# Reading a minibinder interface, mutation by mutation

The target is a Streptomyces phospholipase: MRLPERPGPRPATSATVPHQQLTHNSAYHVQRRLLHRCEELAGVEVSATRVSVPGAVGLHLTQAGEHGRPLEFAHAHPSYDGSWHVSLPAAEAASVVEAGWGEYHPLAGDRLPRGTVLLFAPRDAEESDVCFDVLKSAHAFASRTMRGSRD

The starting minibinder has 78 residues: MSEIDEKILKILKDLSVEGNKKLLALQEAAEESGDKELKEITDEIRKAFMKKYLALIAAMIKIYKKNGVRGQPENGLF

Predicted starting complex, target first:
Amino acid sequence: MRLPERPGPRPATSATVPHQQLTHNSAYHVQRRLLHRCEELAGVEVSATRVSVPGAVGLHLTQAGEHGRPLEFAHAHPSYDGSWHVSLPAAEAASVVEAGWGEYHPLAGDRLPRGTVLLFAPRDAEESDVCFDVLKSAHAFASRTMRGSRD
Amino acid sequence: MSEIDEKILKILKDLSVEGNKKLLALQEAAEESGDKELKEITDEIRKAFMKKYLALIAAMIKIYKKNGVRGQPENGLF
Repeated sequence: MRLPERPGPRPATSATVPHQQLTHNSAYHVQRRLLHRCEELAGVEVSATRVSVPGAVGLHLTQAGEHGRPLEFAHAHPSYDGSWHVSLPAAEAASVVEAGWGEYHPLAGDRLPRGTVLLFAPRDAEESDVCFDVLKSAHAFASRTMRGSRD
Repeated sequence: MSEIDEKILKILKDLSVEGNKKLLALQEAAEESGDKELKEITDEIRKAFMKKYLALIAAMIKIYKKNGVRGQPENGLF
């Protein structure tokens, strides 16, 4: 995945758990549009997060896995924030971080997969398109992982 | 965990959930209005609510940590 460099100053984050973005957050209309685009991805259901802070919403792949539980492969932080956590292949996560679109989760490579990234909140439609490309990549990765688990 | 700690955690979680619902409702109404000034005022209210919600979350984490509950990815609160 190739990404343009993110323009402007790097957002401040908590840099700890809970891992959230503190500055340069999304305007609500940008958040709403991005979430709506994600709802249209194949097999995705949007519902309350199973893993993040109150008010966050998860992107869940519907599945009939070992226990029939949906896989939450990404979540949008609450509307006061607008950043995301996403699960990506390690090389793609590195690209996101190197281009300035995110930073690793504090527990990535420890209690969380190596490719767990805070995706910085998009500030406009152009940035939203970049973030959607990252979210499509996370969706594809989750979809491959679920197919592999069924084998 | 003590009975009072459980009660406080429930209150903090309820405040966070209800507050987020109300902020979202305000943001939706401002978008529906098409009024630029109301959208700008709502964004200032969003900033104030962010500080409040981060404080509520920090309080919940402090109580969990006091009771030996460490950061769990599944909780997002740690």

The site consists mostly of target loops, including P18 to L22, V51 to G55 and P78 to Y80, beside a helix bearing Y28, H29 and R32. The binder faces it with two helices and a terminal loop. All structures and binding outcomes here come from computation, not experiment. Each round is compared with the template, the best design so far.

## Round 1

Q: What does F to H at position 49, in binder helix 2, do?

A: It is predicted to diminish binding and is dropped. The phenylalanine has no steady contact, whereas histidine rests against target Y80. Binder Y53 gains contacts, but binder S16 leaves target P54 and binder E31 leaves target H29, losses that may outweigh the gains.

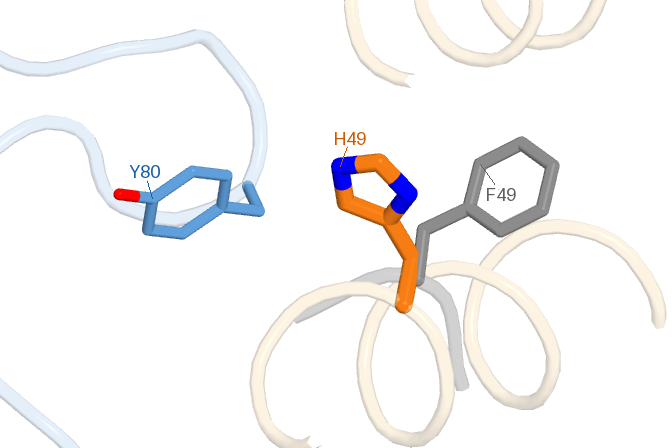
F to H at position 49 beside target Y80, with the old side chain gray, the new one orange and the target blue. Each close-up shows one of several predicted models, with close polar atoms joined by dashes; the text counts only contacts that most of the models share.

## Round 2

Q: How does G to T at position 76, in the binder's loop, fare?

A: The modelled interaction is about the same, so glycine stays. Both residues only graze the target around V51. Binder L77 gains a backbone hydrogen bond to target V51, without evident benefit.

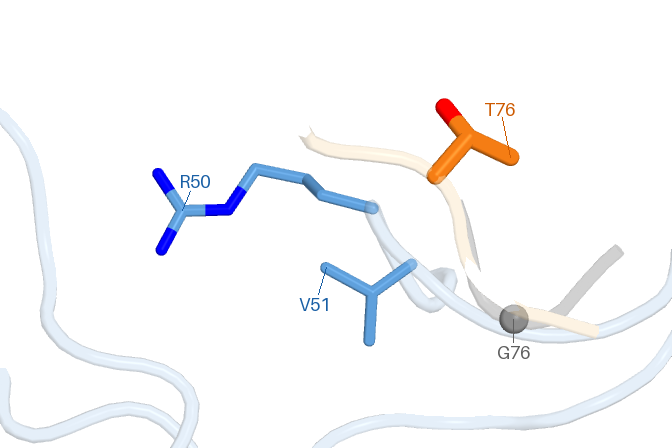
G to T at position 76 near target R50 and V51, with the old binder laid onto the new pose.

## Round 3

Q: What follows from E to R at position 31, in binder helix 1?

A: The modelled interaction gets much weaker, and the template stands. Glutamate lies against target Y28 and H29, while arginine keeps only H29, and binder N20, Q27 and E28 each lose a hydrogen bond despite new contacts elsewhere. A long, positive side chain probably sits poorly near target R32.

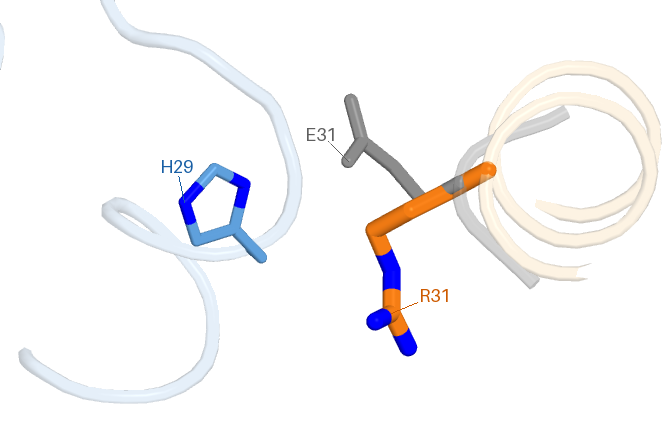
E to R at position 31, with target H29.

## Round 4

Q: What about R to F at position 46, in helix 2, with G to M at position 76, in the loop?

A: The pair is predicted to be very harmful and is discarded. Phenylalanine touches target S79 and Y80 but cannot reproduce arginine's hydrogen bond to the Y80 backbone. Methionine, like glycine, only skims the target. The missing bond is a plausible cause, though neither mutation is tested alone.

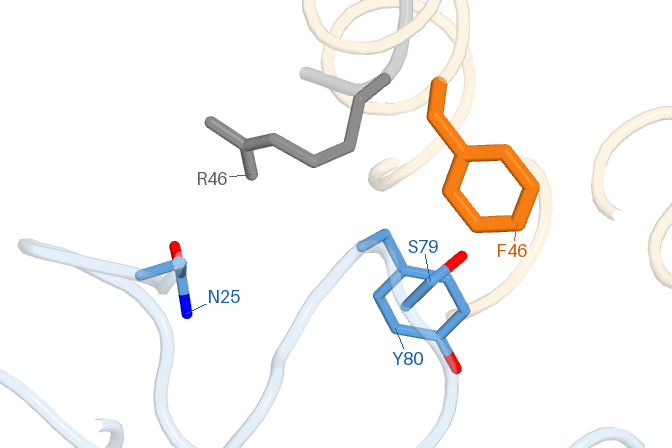
R to F at position 46, with target N25, S79 and Y80.

## Round 5

Q: What does E to D at position 31, in helix 1, do?

A: It is predicted to boost binding and enters the template. Aspartate only brushes target Y28, H29 and R32, while binder N20 gains contact with target Y80. The shorter side chain may keep a negative charge near target R32 without crowding that helix.

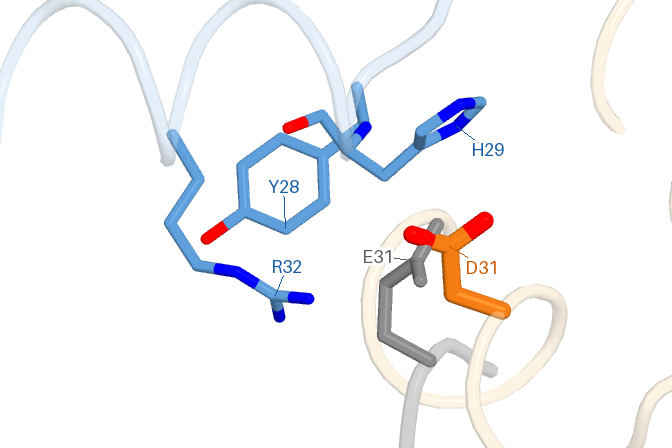
E to D at position 31, with target Y28, H29 and R32.

## Round 6

Q: How does the loop take F to Y at position 78?

A: The mutation is predicted to be harmless but brings no advantage, so it is left out. Tyrosine retains the backbone hydrogen bond to target V51 and the contact with L112, and also engages target S52 and H105. Either aromatic ring appears to fit.

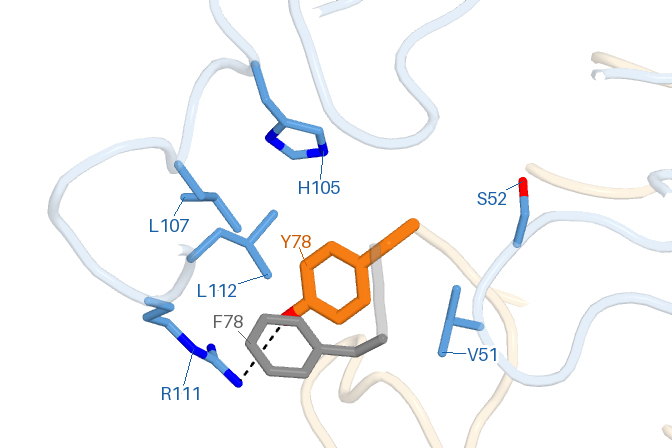
F to Y at position 78 near target V51, S52, H105 and L112, with the old binder laid onto the new pose.

## Round 7

Q: What happens with L to Q at position 54, in helix 2, and E to K at position 74, in the loop?

A: Together they are predicted to diminish binding sharply, and neither is kept. Leucine lightly touches target Q20 and L22, whereas glutamine hydrogen-bonds to Q20. Lysine approaches target R50, where glutamate has no steady contact. Lost hydrophobic character or charge repulsion could contribute, as could binder N20 slipping from target G55 and Y80.

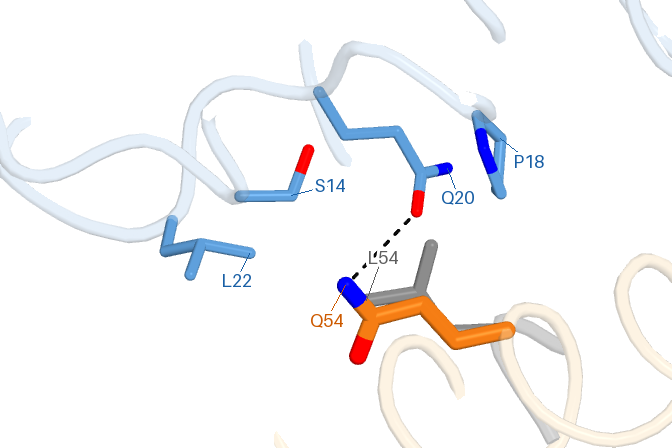
L to Q at position 54, with target S14, P18, Q20 and L22.

## Round 8

Q: What is the effect of K to R at position 13, in helix 1?

A: Predicted binding hardly moves, and lysine remains. Arginine preserves the charge and sits more fully against target P54, but binder N20 loses contact with target Y80, perhaps offsetting that gain.

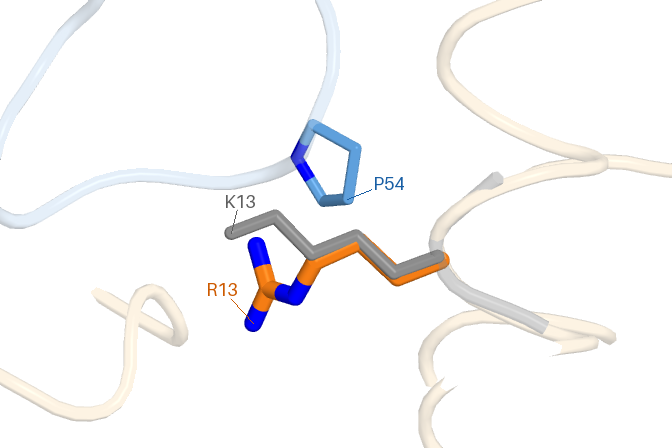
K to R at position 13, with target P54.

## Round 9

Q: How do L to E at position 54, in helix 2, and R to A at position 70, in the loop, fare?

A: The modelled interaction gets far weaker, so both are dropped. Alanine removes a positive charge near target R111, which should ease repulsion. Glutamate, however, grazes only target L22, and binder N20 trades target P54, G55 and Y80 for hydrogen bonds to S79. Losing leucine is a reasonable suspect, but this pair cannot establish that.

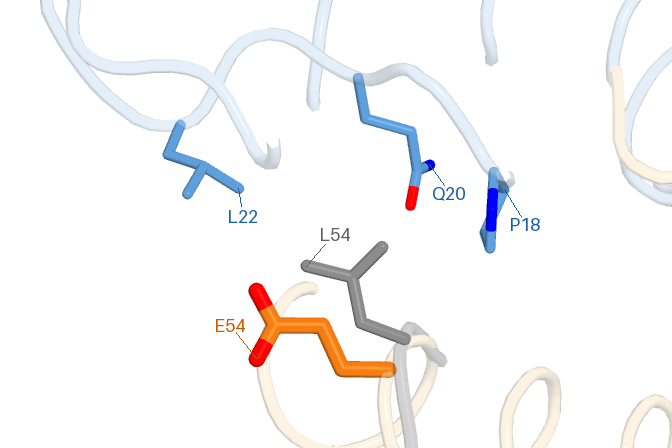
L to E at position 54, with target P18, Q20 and L22.

## Round 10

Q: What comes of E to D at position 28, in helix 1, with N to G at position 75, in the loop?

A: The pair is predicted to be neutral, leaving the template unchanged. Aspartate still leans on target Y28 but exchanges the hydrogen bond to it for a salt bridge with target R32, possibly an even trade. Glycine just reaches target V51, while asparagine has no steady partner.

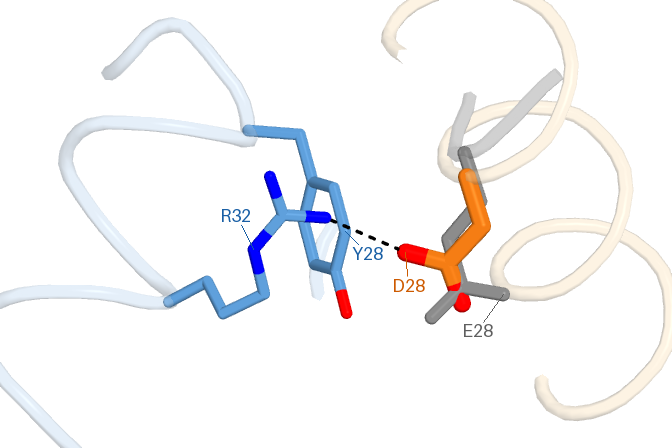
E to D at position 28, with target Y28 and R32.

## Round 11

Q: What does L to S at position 54, in helix 2, do?

A: It is predicted to be harmful, and leucine stays. Serine hydrogen-bonds to target Q20 and other contacts appear, but binder N20 again loses target G55. All three polar replacements at position 54 share that loss, suggesting that leucine helps seat the binder despite its light contact with the target.

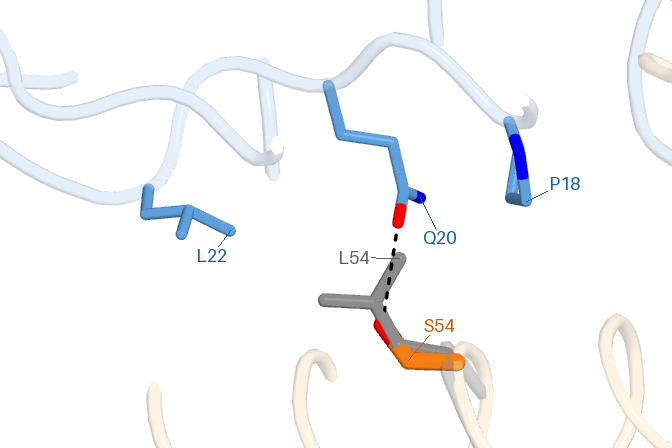
L to S at position 54, with target P18, Q20 and L22.

## Round 12

Q: What about L to A at position 24, in helix 1, with Y to M at position 53, in helix 2?

A: The modelled interaction gets stronger, and both join the template. Each keeps its predecessor's partner: target Y28 for alanine and target Y80 for methionine. Binder F49 now reaches Y80 too, although binder F78 loses its backbone bond to target V51. Smaller side chains may let the helices settle better, but the credit cannot be divided.

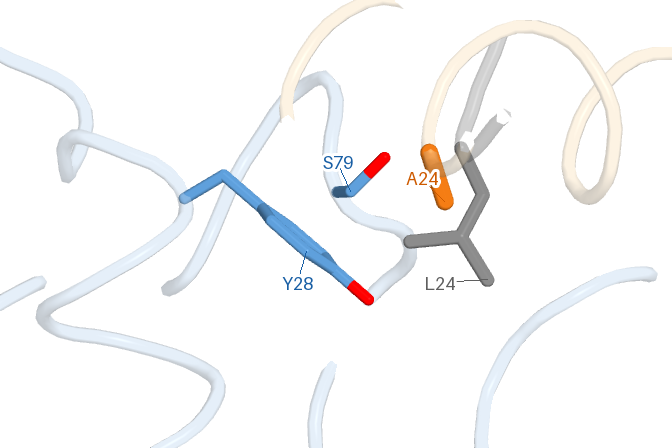
L to A at position 24, with target Y28 and S79.

## Round 13

Q: How does F to H at position 49 fare in helix 2 of this template?

A: Here it is predicted to be harmless, with no gain, and is not adopted. Both rings contact target Y80, while binder N20 loses target G55. The contrast with round 1 suggests that a mutation's effect depends on the surrounding residues.

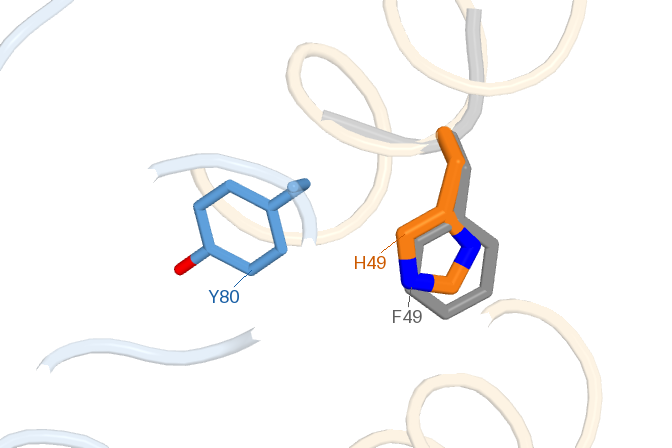
F to H at position 49, with target Y80.

## Round 14

Q: What happens with I to Q at position 57, in helix 2, and R to F at position 70, in the loop?

A: The pair is predicted to be helpful and is carried forward. Glutamine gives up isoleucine's contact with target P18, keeps V53, and hydrogen-bonds to target Q20 and Y80. Phenylalanine meets target V17, whereas arginine has no steady contact in the template. Binder G71 also bonds to target R111, and binder L77 reaches target P18. The new polar bonds, the hydrophobic loop contacts or both could be responsible.

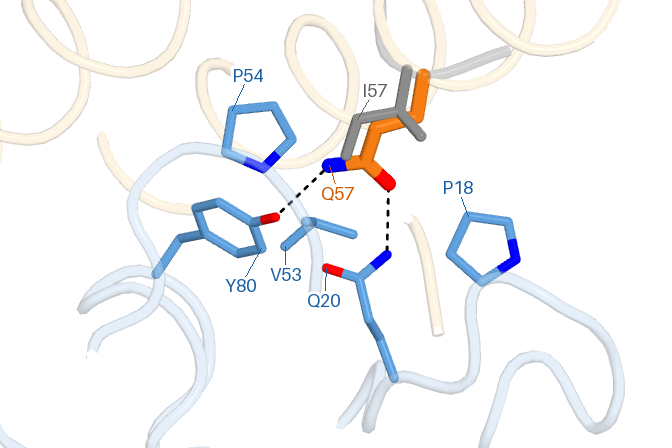
I to Q at position 57, with target P18, Q20, V53, P54 and Y80.

## Round 15

Q: What follows from F to W at position 78, in the loop?

A: The modelled interaction holds steady, so phenylalanine remains. Tryptophan preserves backbone hydrogen bonds to target V51 and H105 and contacts with target L107 and L112. It gains target R111 but loses target V17 and H85, so the larger ring seems merely tolerated.

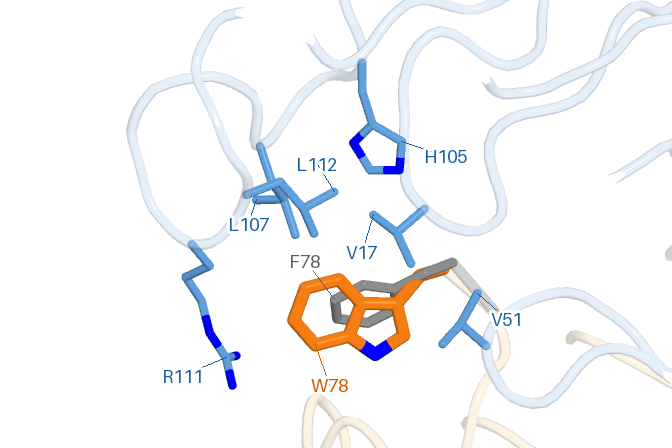
F to W at position 78, with target V17, V51, H105, L107, R111 and L112.

## Round 16

Q: How does the loop take F to W at position 70 with L to F at position 77?

A: Predicted binding is essentially unchanged, and neither is kept. Tryptophan covers target V17 as phenylalanine does. Binder F77 retains target P18 and V53 and adds P54, but lacks leucine's backbone bonds to target V51 and S52. Helix 1 also sheds contacts, so gains and losses may cancel.

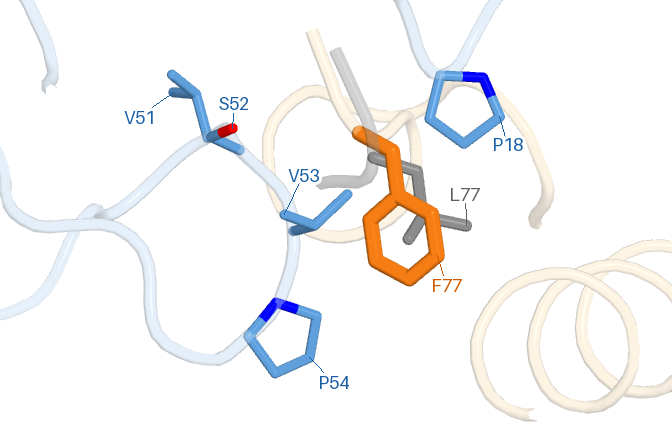
L to F at position 77, with target P18, V51, S52, V53 and P54.

## The best design

The round 14 template is the best overall, with far stronger predicted binding than the start. It carries D31, A24, M53, Q57 and F70.

Its sequence is: MSEIDEKILKILKDLSVEGNKKLAALQEAADESGDKELKEITDEIRKAFMKKMLALQAAMIKIYKKNGVFGQPENGLF

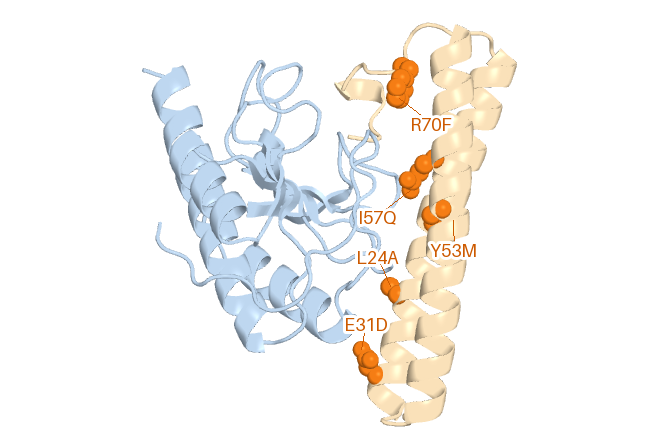
The final complex, with the target pale blue, the binder pale orange and side chains that differ from the start as orange spheres.

## What this target wants

The predictions favor a binder that surrounds target Y80, using hydrophobic side chains at binder positions 23, 49, 50 and 53 and hydrogen bonds from binder R46 and Q57. Along helix 1, the amides of binder N20 and Q27 bond to target P54 and S79, respectively. Facing the target helix, the favored combination is a small residue at position 24, either acid at 28 and aspartate at 31.

In the binder's loop, the models favor an aromatic residue at 70 against target V17, a hydrophobic one at 77 against target P18 and V53, and an aromatic one at 78 near target L112, with backbone pairing to target V51.

The predictions argue against arginine at binder position 31, polar replacements for L54 and, less certainly, giving up R46. Support for the choices at 24, 46, 53, 57 and 70 comes only from paired mutations, so their individual contributions remain open.